Scientist: A phenylalanine in a loop stands out at this site on the DUF1566 domain-containing protein from Chromatium okenii. The binder is a nanobody, numbered sequentially rather than by an antibody scheme.

Target: MNTAAFGTIKPVKWSAAIWLCWAFFHCAMAADIPSAADRCVGGVAETTPSTDFATIDDGSRVLHKPTTLEWQSCALGQKWNAANGICDGKPQIFSWAQVTRLTATLTDNWRLPTDAELLSIVEKCHLAPAINTQVFPNTPGTLFWSASLDKGSVERIWSVSFFTGKPHRPGKIQTAKIRLVRGTFKPPAP

Starting nanobody: QVQLVESGGGLVQAGGSLRLSCAASGIISDIDAVGWYRQAPGKERELVAGIYVDNGLTYYADSVKGRFTISRDNAKNTVYLQMNSLKPEDTAVYYCAAASTGRRSGYYWGQGTQVTVSS

Structure prediction before any mutation:
Amino acid sequence: MNTAAFGTIKPVKWSAAIWLCWAFFHCAMAADIPSAADRCVGGVAETTPSTDFATIDDGSRVLHKPTTLEWQSCALGQKWNAANGICDGKPQIFSWAQVTRLTATLTDNWRLPTDAELLSIVEKCHLAPAINTQVFPNTPGTLFWSASLDKGSVERIWSVSFFTGKPHRPGKIQTAKIRLVRGTFKPPAP
Amino acid sequence: QVQLVESGGGLVQAGGSLRLSCAASGIISDIDAVGWYRQAPGKERELVAGIYVDNGLTYYADSVKGRFTISRDNAKNTVYLQMNSLKPEDTAVYYCAAASTGRRSGYYWGQGTQVTVSS
Repeated sequence: MNTAAFGTIKPVKWSAAIWLCWAFFHCAMAADIPSAADRCVGGVAETTPSTDFATIDDGSRVLHKPTTLEWQSCALGQKWNAANGICDGKPQIFSWAQVTRLTATLTDNWRLPTDAELLSIVEKCHLAPAINTQVFPNTPGTLFWSASLDKGSVERIWSVSFFTGKPHRPGKIQTAKIRLVRGTFKPPAP
Repeated sequence: QVQLVESGGGLVQAGGSLRLSCAASGIISDIDAVGWYRQAPGKERELVAGIYVDNGLTYYADSVKGRFTISRDNAKNTVYLQMNSLKPEDTAVYYCAAASTGRRSGYYWGQGTQVTVSS
């Protein structure tokens, strides 16, 4: 059995099933298979499969190859935990006034995403949170601010909910979370 | 673990009303949003209405805006869906769902409650 093609899986509690794969198996992924396909609602294909992302550094950032955008893996206010591949702590909650102050302090080309950019990481096959949590762990199923102003109302800002997977227009006095992005957006083909 | 128990489904004539309840128990401190999904036979499960714990904002699918109202009773850890002006197209199993950011992000589902709207 050629195990080199599958890479090394971190042991959590080694399952005896891995040791049962040593004959003429297609190891029908006798290794513990991630349940990403099991998370999809039937009939809906993944729109942000994990294979579309490349990890950067210790996984604290990811490149989304189809859109050429680099994202922080954690929502702002959480702390990346490289040892466990998770985002620790609660995301910070921002009013729009706080967003305005935050964006004045950002460095290294980090910025607030547009609504189209946030929508590009919505996972349409998941029902809550509507995001690939293998790539963006511990993402709350709540509203995330975008940089996109609502041309129809000066008191509202476009946001994306990762509970609904849809855009919303909360008022500026409401609160939402932030995920930072950088890079030049390549929109998906129509 | 979070457990969700729906109640309030049943048979109702078109134009009538029902109120669904979703009672949450267990470790509920990490719940970020609660919502109602529905699934008609042969169709995919769809989000109908949601409420966000942090700020109390609500979401409604276009097909139910103006007819359905979601609300939350914090003291009872219960979310309600008031369904007015019911149509035969609203016939489905209705599921309560809660989004969580605990140690493993995910969501919890109730067992569902049948709503049948006859014409």

Colleague: That is the target's Phe163. Every structure and outcome here is computed, so even a believable effect on binding is unmeasured. The starting nanobody, which has no reliable pose, is our first template, meaning the best design so far.

Scientist: What happens with glutamate in place of Tyr52, in the binder's CDR2?

Colleague: The modelled interface improves greatly. A credible pose appears, with Glu52 resting against the target's Thr142 and Leu143 and hydrogen bonding to the Leu143 backbone. A carboxylate probably suits this stretch of backbone better than a bulky ring. This candidate becomes the template.

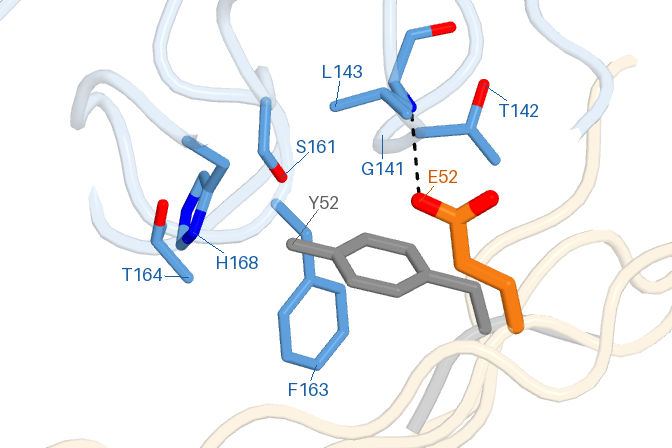
Glutamate (orange) in place of Tyr52 (gray), with target residues in blue, including Thr142, Leu143 and Phe163. These views use one predicted model apiece and draw its polar contacts as dashes; the text counts only contacts that most of the models share.

Scientist: And aspartate in place of Glu52?

Colleague: That is far inferior by the score. Asp52 keeps the backbone hydrogen bond but stops packing against the target's Leu143. The pose shifts, and although the binder's Tyr107 gains the target's Pro129, its Tyr59 loses Ser161. The shorter side chain may hold its bond only by pulling the binder out of position.

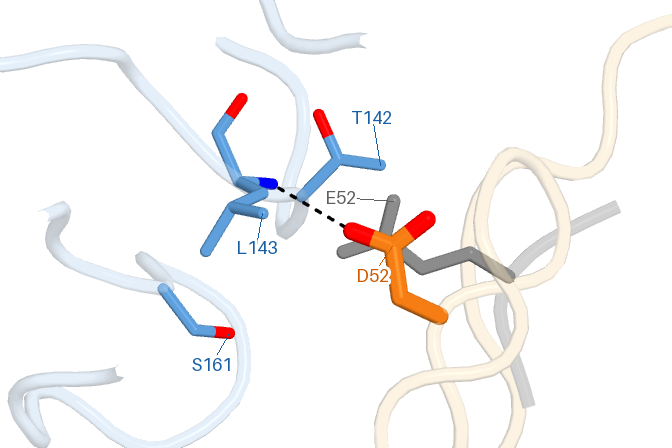
Aspartate in place of Glu52, near the target's Thr142, Leu143 and Ser161.

Scientist: How about alanine in place of Val34 in CDR1, with lysine in place of Thr101 in CDR3?

Colleague: The pair is computed to be strongly unfavorable, and no reliable pose remains. In the template, Val34 only grazes the target's Phe163, while Thr101 sits against its Pro91. Lysine may fit poorly there, or alanine may weaken the binder's fold; the two effects cannot be separated.

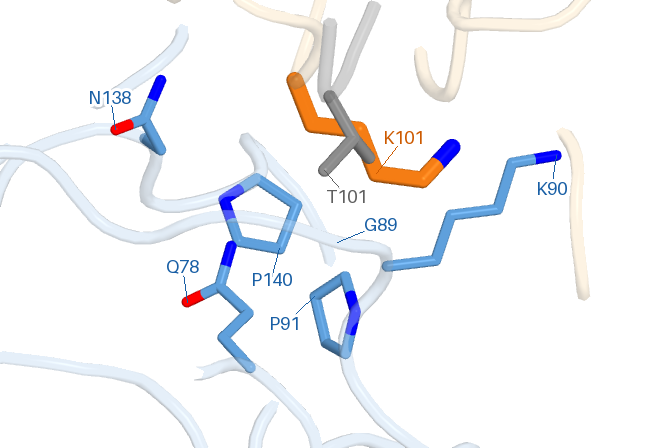
Lysine in place of Thr101, near the target's Pro91, Asn138 and Pro140.

Scientist: What does isoleucine in place of Glu52 do?

Colleague: The modelled interface deteriorates sharply, leaving no trustworthy pose. Isoleucine offers carbon for packing, but its side chain cannot hydrogen bond to the target's Leu143 backbone, which likely explains the loss.

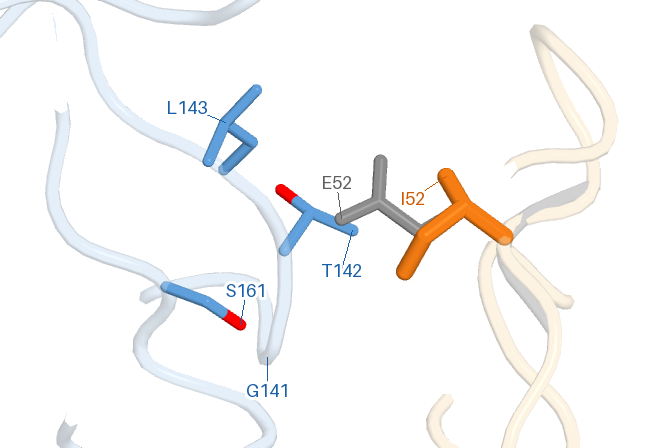
Isoleucine in place of Glu52, laid onto the template's pose near the target's Thr142 and Leu143.

Scientist: Suppose CDR2 has valine in place of Tyr59.

Colleague: By the score it is much inferior, and the pose becomes uncertain. Tyr59 lies across the target's Ser161, Phe163, Thr164 and His168, and hydrogen bonds to Ser161. Valine has neither the broad ring nor the hydroxyl, so it presumably cannot cover that patch.

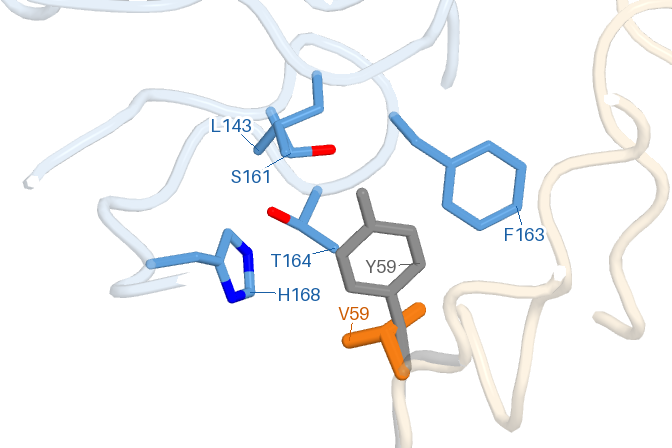
Valine in place of Tyr59, laid onto the template's pose near the target's Ser161, Phe163, Thr164 and His168.

Scientist: And leucine in place of Asp32, in CDR1?

Colleague: This replacement is computed to be favorable and joins the template. Aspartate packs against the target's Pro140, whereas leucine reaches both Pro140 and Pro91, whose nonpolar rings plausibly prefer a hydrocarbon to a charge. The pose shifts too: the binder's Arg104 gains the target's Pro137 and a hydrogen bond to the Gln134 backbone, and Tyr107 gains Pro129, though Trp109 leaves Leu127.

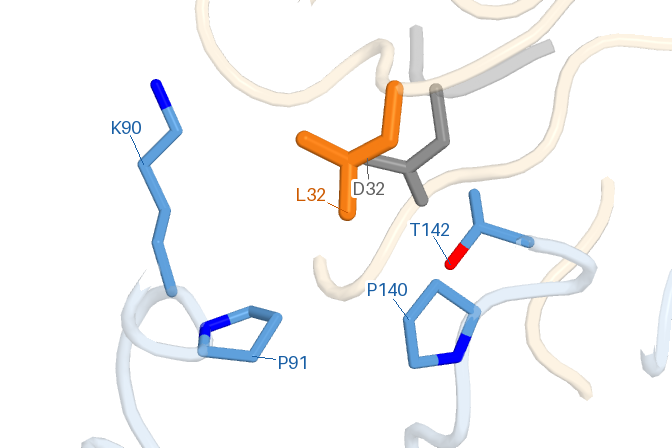
Leucine in place of Asp32, near the target's Pro91 and Pro140.

Scientist: What about glutamate in place of Val34, plus asparagine in place of Asp54 in CDR2?

Colleague: Together they are computed to be very unfavorable, with no dependable pose. Asp54 packs against the target's Ile93 and forms a salt bridge with its Lys177, which neutral asparagine cannot do. Glutamate also puts a charge where Val34 skims the target's Phe163. Either could be responsible.

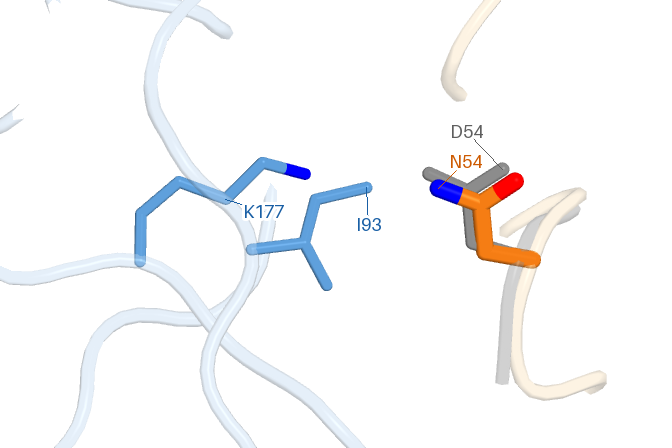
Asparagine in place of Asp54, near the target's Ile93 and Lys177.

Scientist: How does tyrosine in place of Ala33 in CDR1 fare, combined with leucine in place of Thr101?

Colleague: The modelled interface deteriorates severely, and the binder has no convincing placement. Ala33 already meets the target's Phe163, so a ring may not fit. Thr101 nestles against the target's Pro91 and Pro140, its backbone bonded to Asn138, and leucine could disturb that. Neither replacement is isolated here.

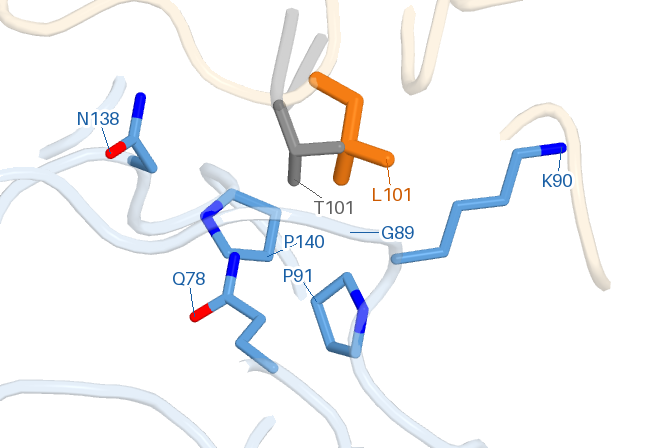
Leucine in place of Thr101, near the target's Pro91, Asn138 and Pro140.

Scientist: And aspartate in place of Asn55, in CDR2?

Colleague: It is far inferior by the score, again without a reliable pose. Asn55 hydrogen bonds to the backbone of the target's Thr175. Aspartate has a similar shape but loses the amide donor and adds a charge beside the binder's Asp54, which may be costly.

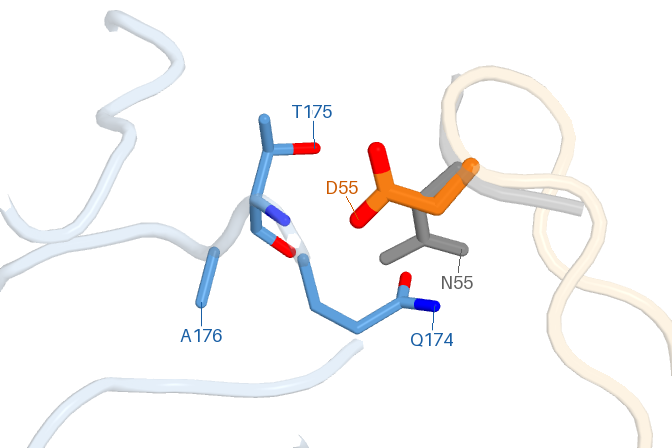
Aspartate in place of Asn55, laid onto the template's pose near the target's Gln174 and Thr175.

Scientist: In CDR3, what comes of serine in place of Ala99 and alanine in place of Tyr107?

Colleague: The modelled interface improves, and both replacements enter the template. Ala99 merely brushes the target's Gly141, while serine's hydroxyl can hydrogen bond to that backbone. Ala107 keeps the target's Ala128 but gives up the tyrosine's contacts with Pro129 and Gly141. Elsewhere, the binder's Asn55 gains Gln174 and its Trp109 regains Leu127. The new bond may help, as may the reduced bulk, but credit belongs to the pair.

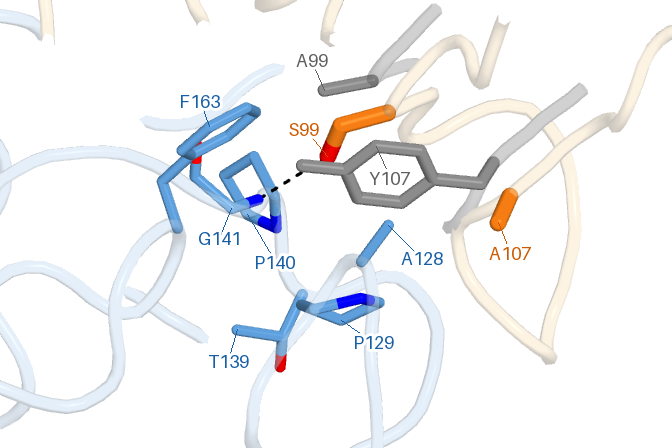
Serine in place of Ala99 and alanine in place of Tyr107, near the target's Ala128, Pro129 and Gly141.

Scientist: What about aspartate in place of Leu32, with leucine in place of Glu52?

Colleague: That combination is computed to be highly unfavorable, and no credible pose survives. It removes the leucine touching the target's Pro91 and Pro140, and the carboxylate bonded to its Leu143 backbone. An earlier template holds a pose with Asp32, so I suspect position 52 more, though this candidate cannot prove it.

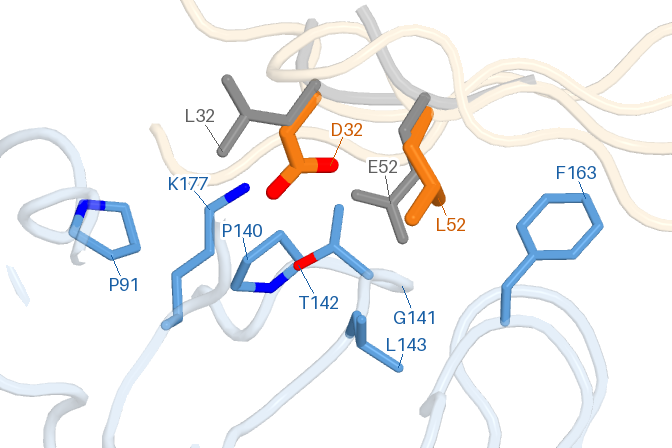
Aspartate in place of Leu32 and leucine in place of Glu52, laid onto the template's pose near the target's Pro91, Pro140, Thr142 and Leu143.

Scientist: And aspartate in place of Asn55, paired with arginine in place of Ser105 in CDR3?

Colleague: The score puts this far below the template, although a pose persists. Asp55 hydrogen bonds to the target's Thr175, backbone included, but no longer packs against Gln174. Arg105 bonds to the target's Thr133, which serine only skims, and the binder's Gly102 gains a bond to Asn138. Meanwhile its Leu32 loses Pro91, Arg103 its bond to Asn138, and Arg104 its bond to Gly85. Asp55 is suspect from its result alone, and the new bonds apparently fail to compensate.

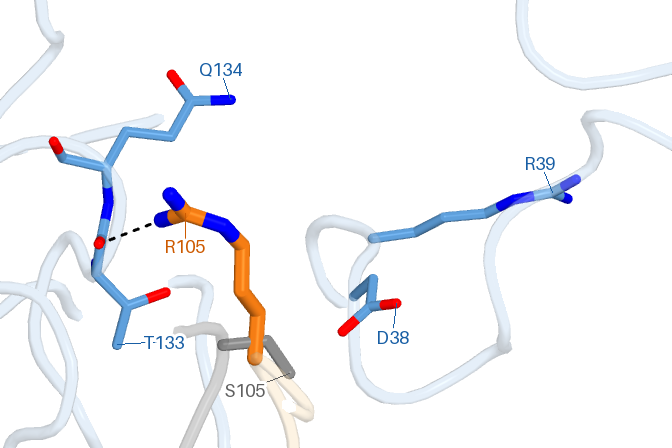
Arginine in place of Ser105, near the target's Arg39, Thr133 and Gln134.

Scientist: What does tyrosine in place of Asp30 do in CDR1?

Colleague: It is computed to be about neutral, so the template stands. Aspartate hardly reaches the target's Lys90, while tyrosine packs against both Gly89 and Lys90. The binder's Thr101 rearranges its bonding and gains the target's Gln78 and Lys90, but Leu32 loses Pro91 and Arg103 loses Asn138. Gains and losses seem to cancel.

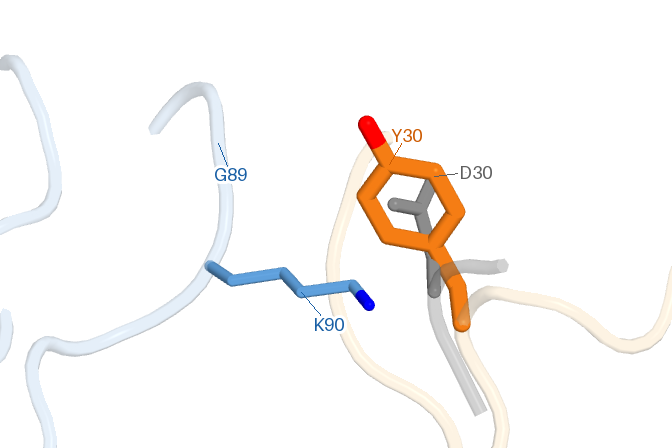
Tyrosine in place of Asp30, near the target's Gly89 and Lys90.

Scientist: And threonine in place of Ile28, in the same loop?

Colleague: The modelled interface is essentially unchanged, and the template keeps isoleucine. Neither residue makes lasting contact with the target, which probably explains the indifference.

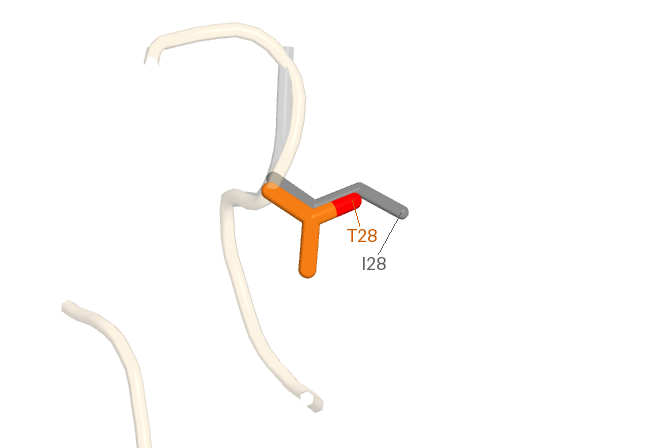
Threonine in place of Ile28, with no target residue close enough to draw.

Scientist: How about tyrosine in place of Gly35 in CDR1, with arginine in place of Tyr59?

Colleague: The candidate is greatly inferior by the score and lacks a reliable pose. Gly35 lies just within reach of the target's Phe163, perhaps without room for a ring. Arginine removes the tyrosine that covers the target's Ser161, Phe163, Thr164 and His168. Either change might suffice.

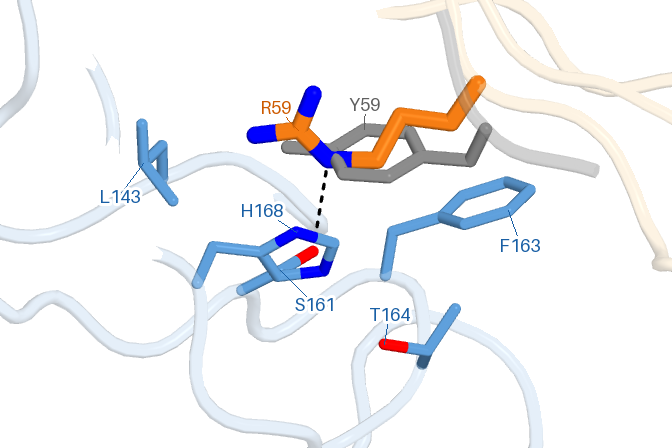
Arginine in place of Tyr59, near the target's Ser161, Phe163, Thr164 and His168.

Scientist: What happens with valine in place of Ala97, in CDR3?

Colleague: By the score the two are about level, so alanine stays. Ala97 just grazes the target's Ala128, whereas valine packs against Phe163. However, the binder's Asn55 loses Gln174 and its Ala107 loses Ala128, possibly offsetting that nonpolar contact.

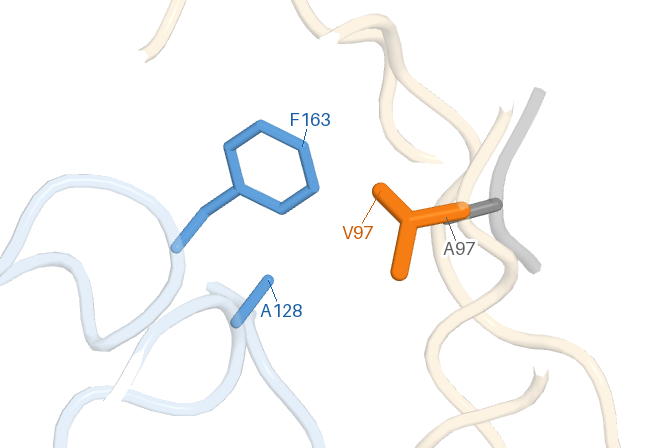
Valine in place of Ala97, near the target's Ala128 and Phe163.

Scientist: And arginine in place of Gly35?

Colleague: The modelled interface deteriorates drastically, with no dependable pose. Glycine barely meets the target's Phe163, but that need not mean there is spare room. Both large residues tried here accompany a lost pose, which suggests crowding.

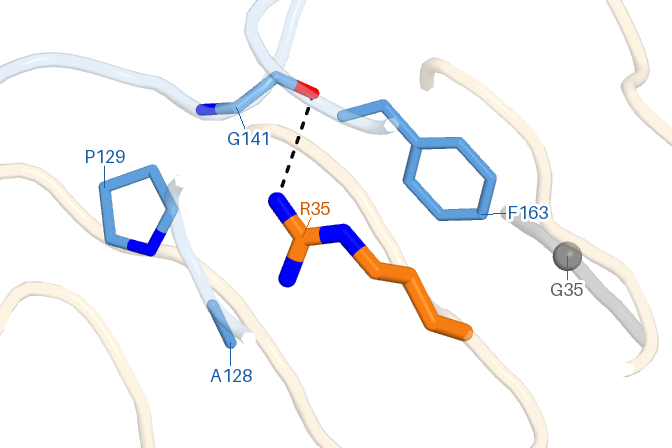
Arginine in place of Gly35, near the target's Ala128, Pro129, Gly141 and Phe163.

Scientist: Which design comes out best overall?

Colleague: The template carrying Leu32, Glu52, Ser99 and Ala107. It is far superior to the start by the score, and its interface is predicted with confidence.

Final nanobody: QVQLVESGGGLVQAGGSLRLSCAASGIISDILAVGWYRQAPGKERELVAGIEVDNGLTYYADSVKGRFTISRDNAKNTVYLQMNSLKPEDTAVYYCAASSTGRRSGAYWGQGTQVTVSS

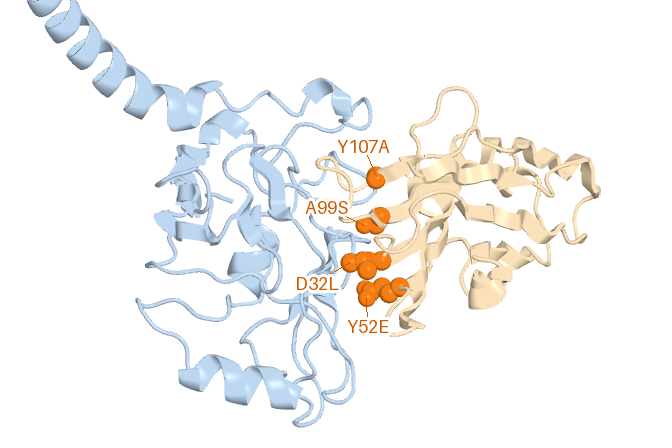
The final complex, with the target pale blue, the binder pale orange and the side chains that differ from the start as orange spheres.

Scientist: So what does this target want from a binder?

Colleague: The predictions favor glutamate at binder position 52, with the reach and polarity to bond to the target's Leu143 backbone. They favor tyrosine at 59 over the patch around Phe163, nonpolar leucine at 32 against Pro91 and Pro140, and neutral asparagine at 55 beside Thr175. Serine at 99 and alanine at 107 are favored as a pair.

The modelled interface also uses the binder's Asp54 opposite Lys177, its Thr101, Arg103 and Arg104 around Asn138, and framework residues against Leu127, though none is tested alone. The predictions argue against shorter or nonpolar residues at 52, losing the ring at 59, aspartate at 55, and bulk at 35 next to Phe163. Positions 28, 30 and 97 tolerate the replacements tried, with no predicted gain.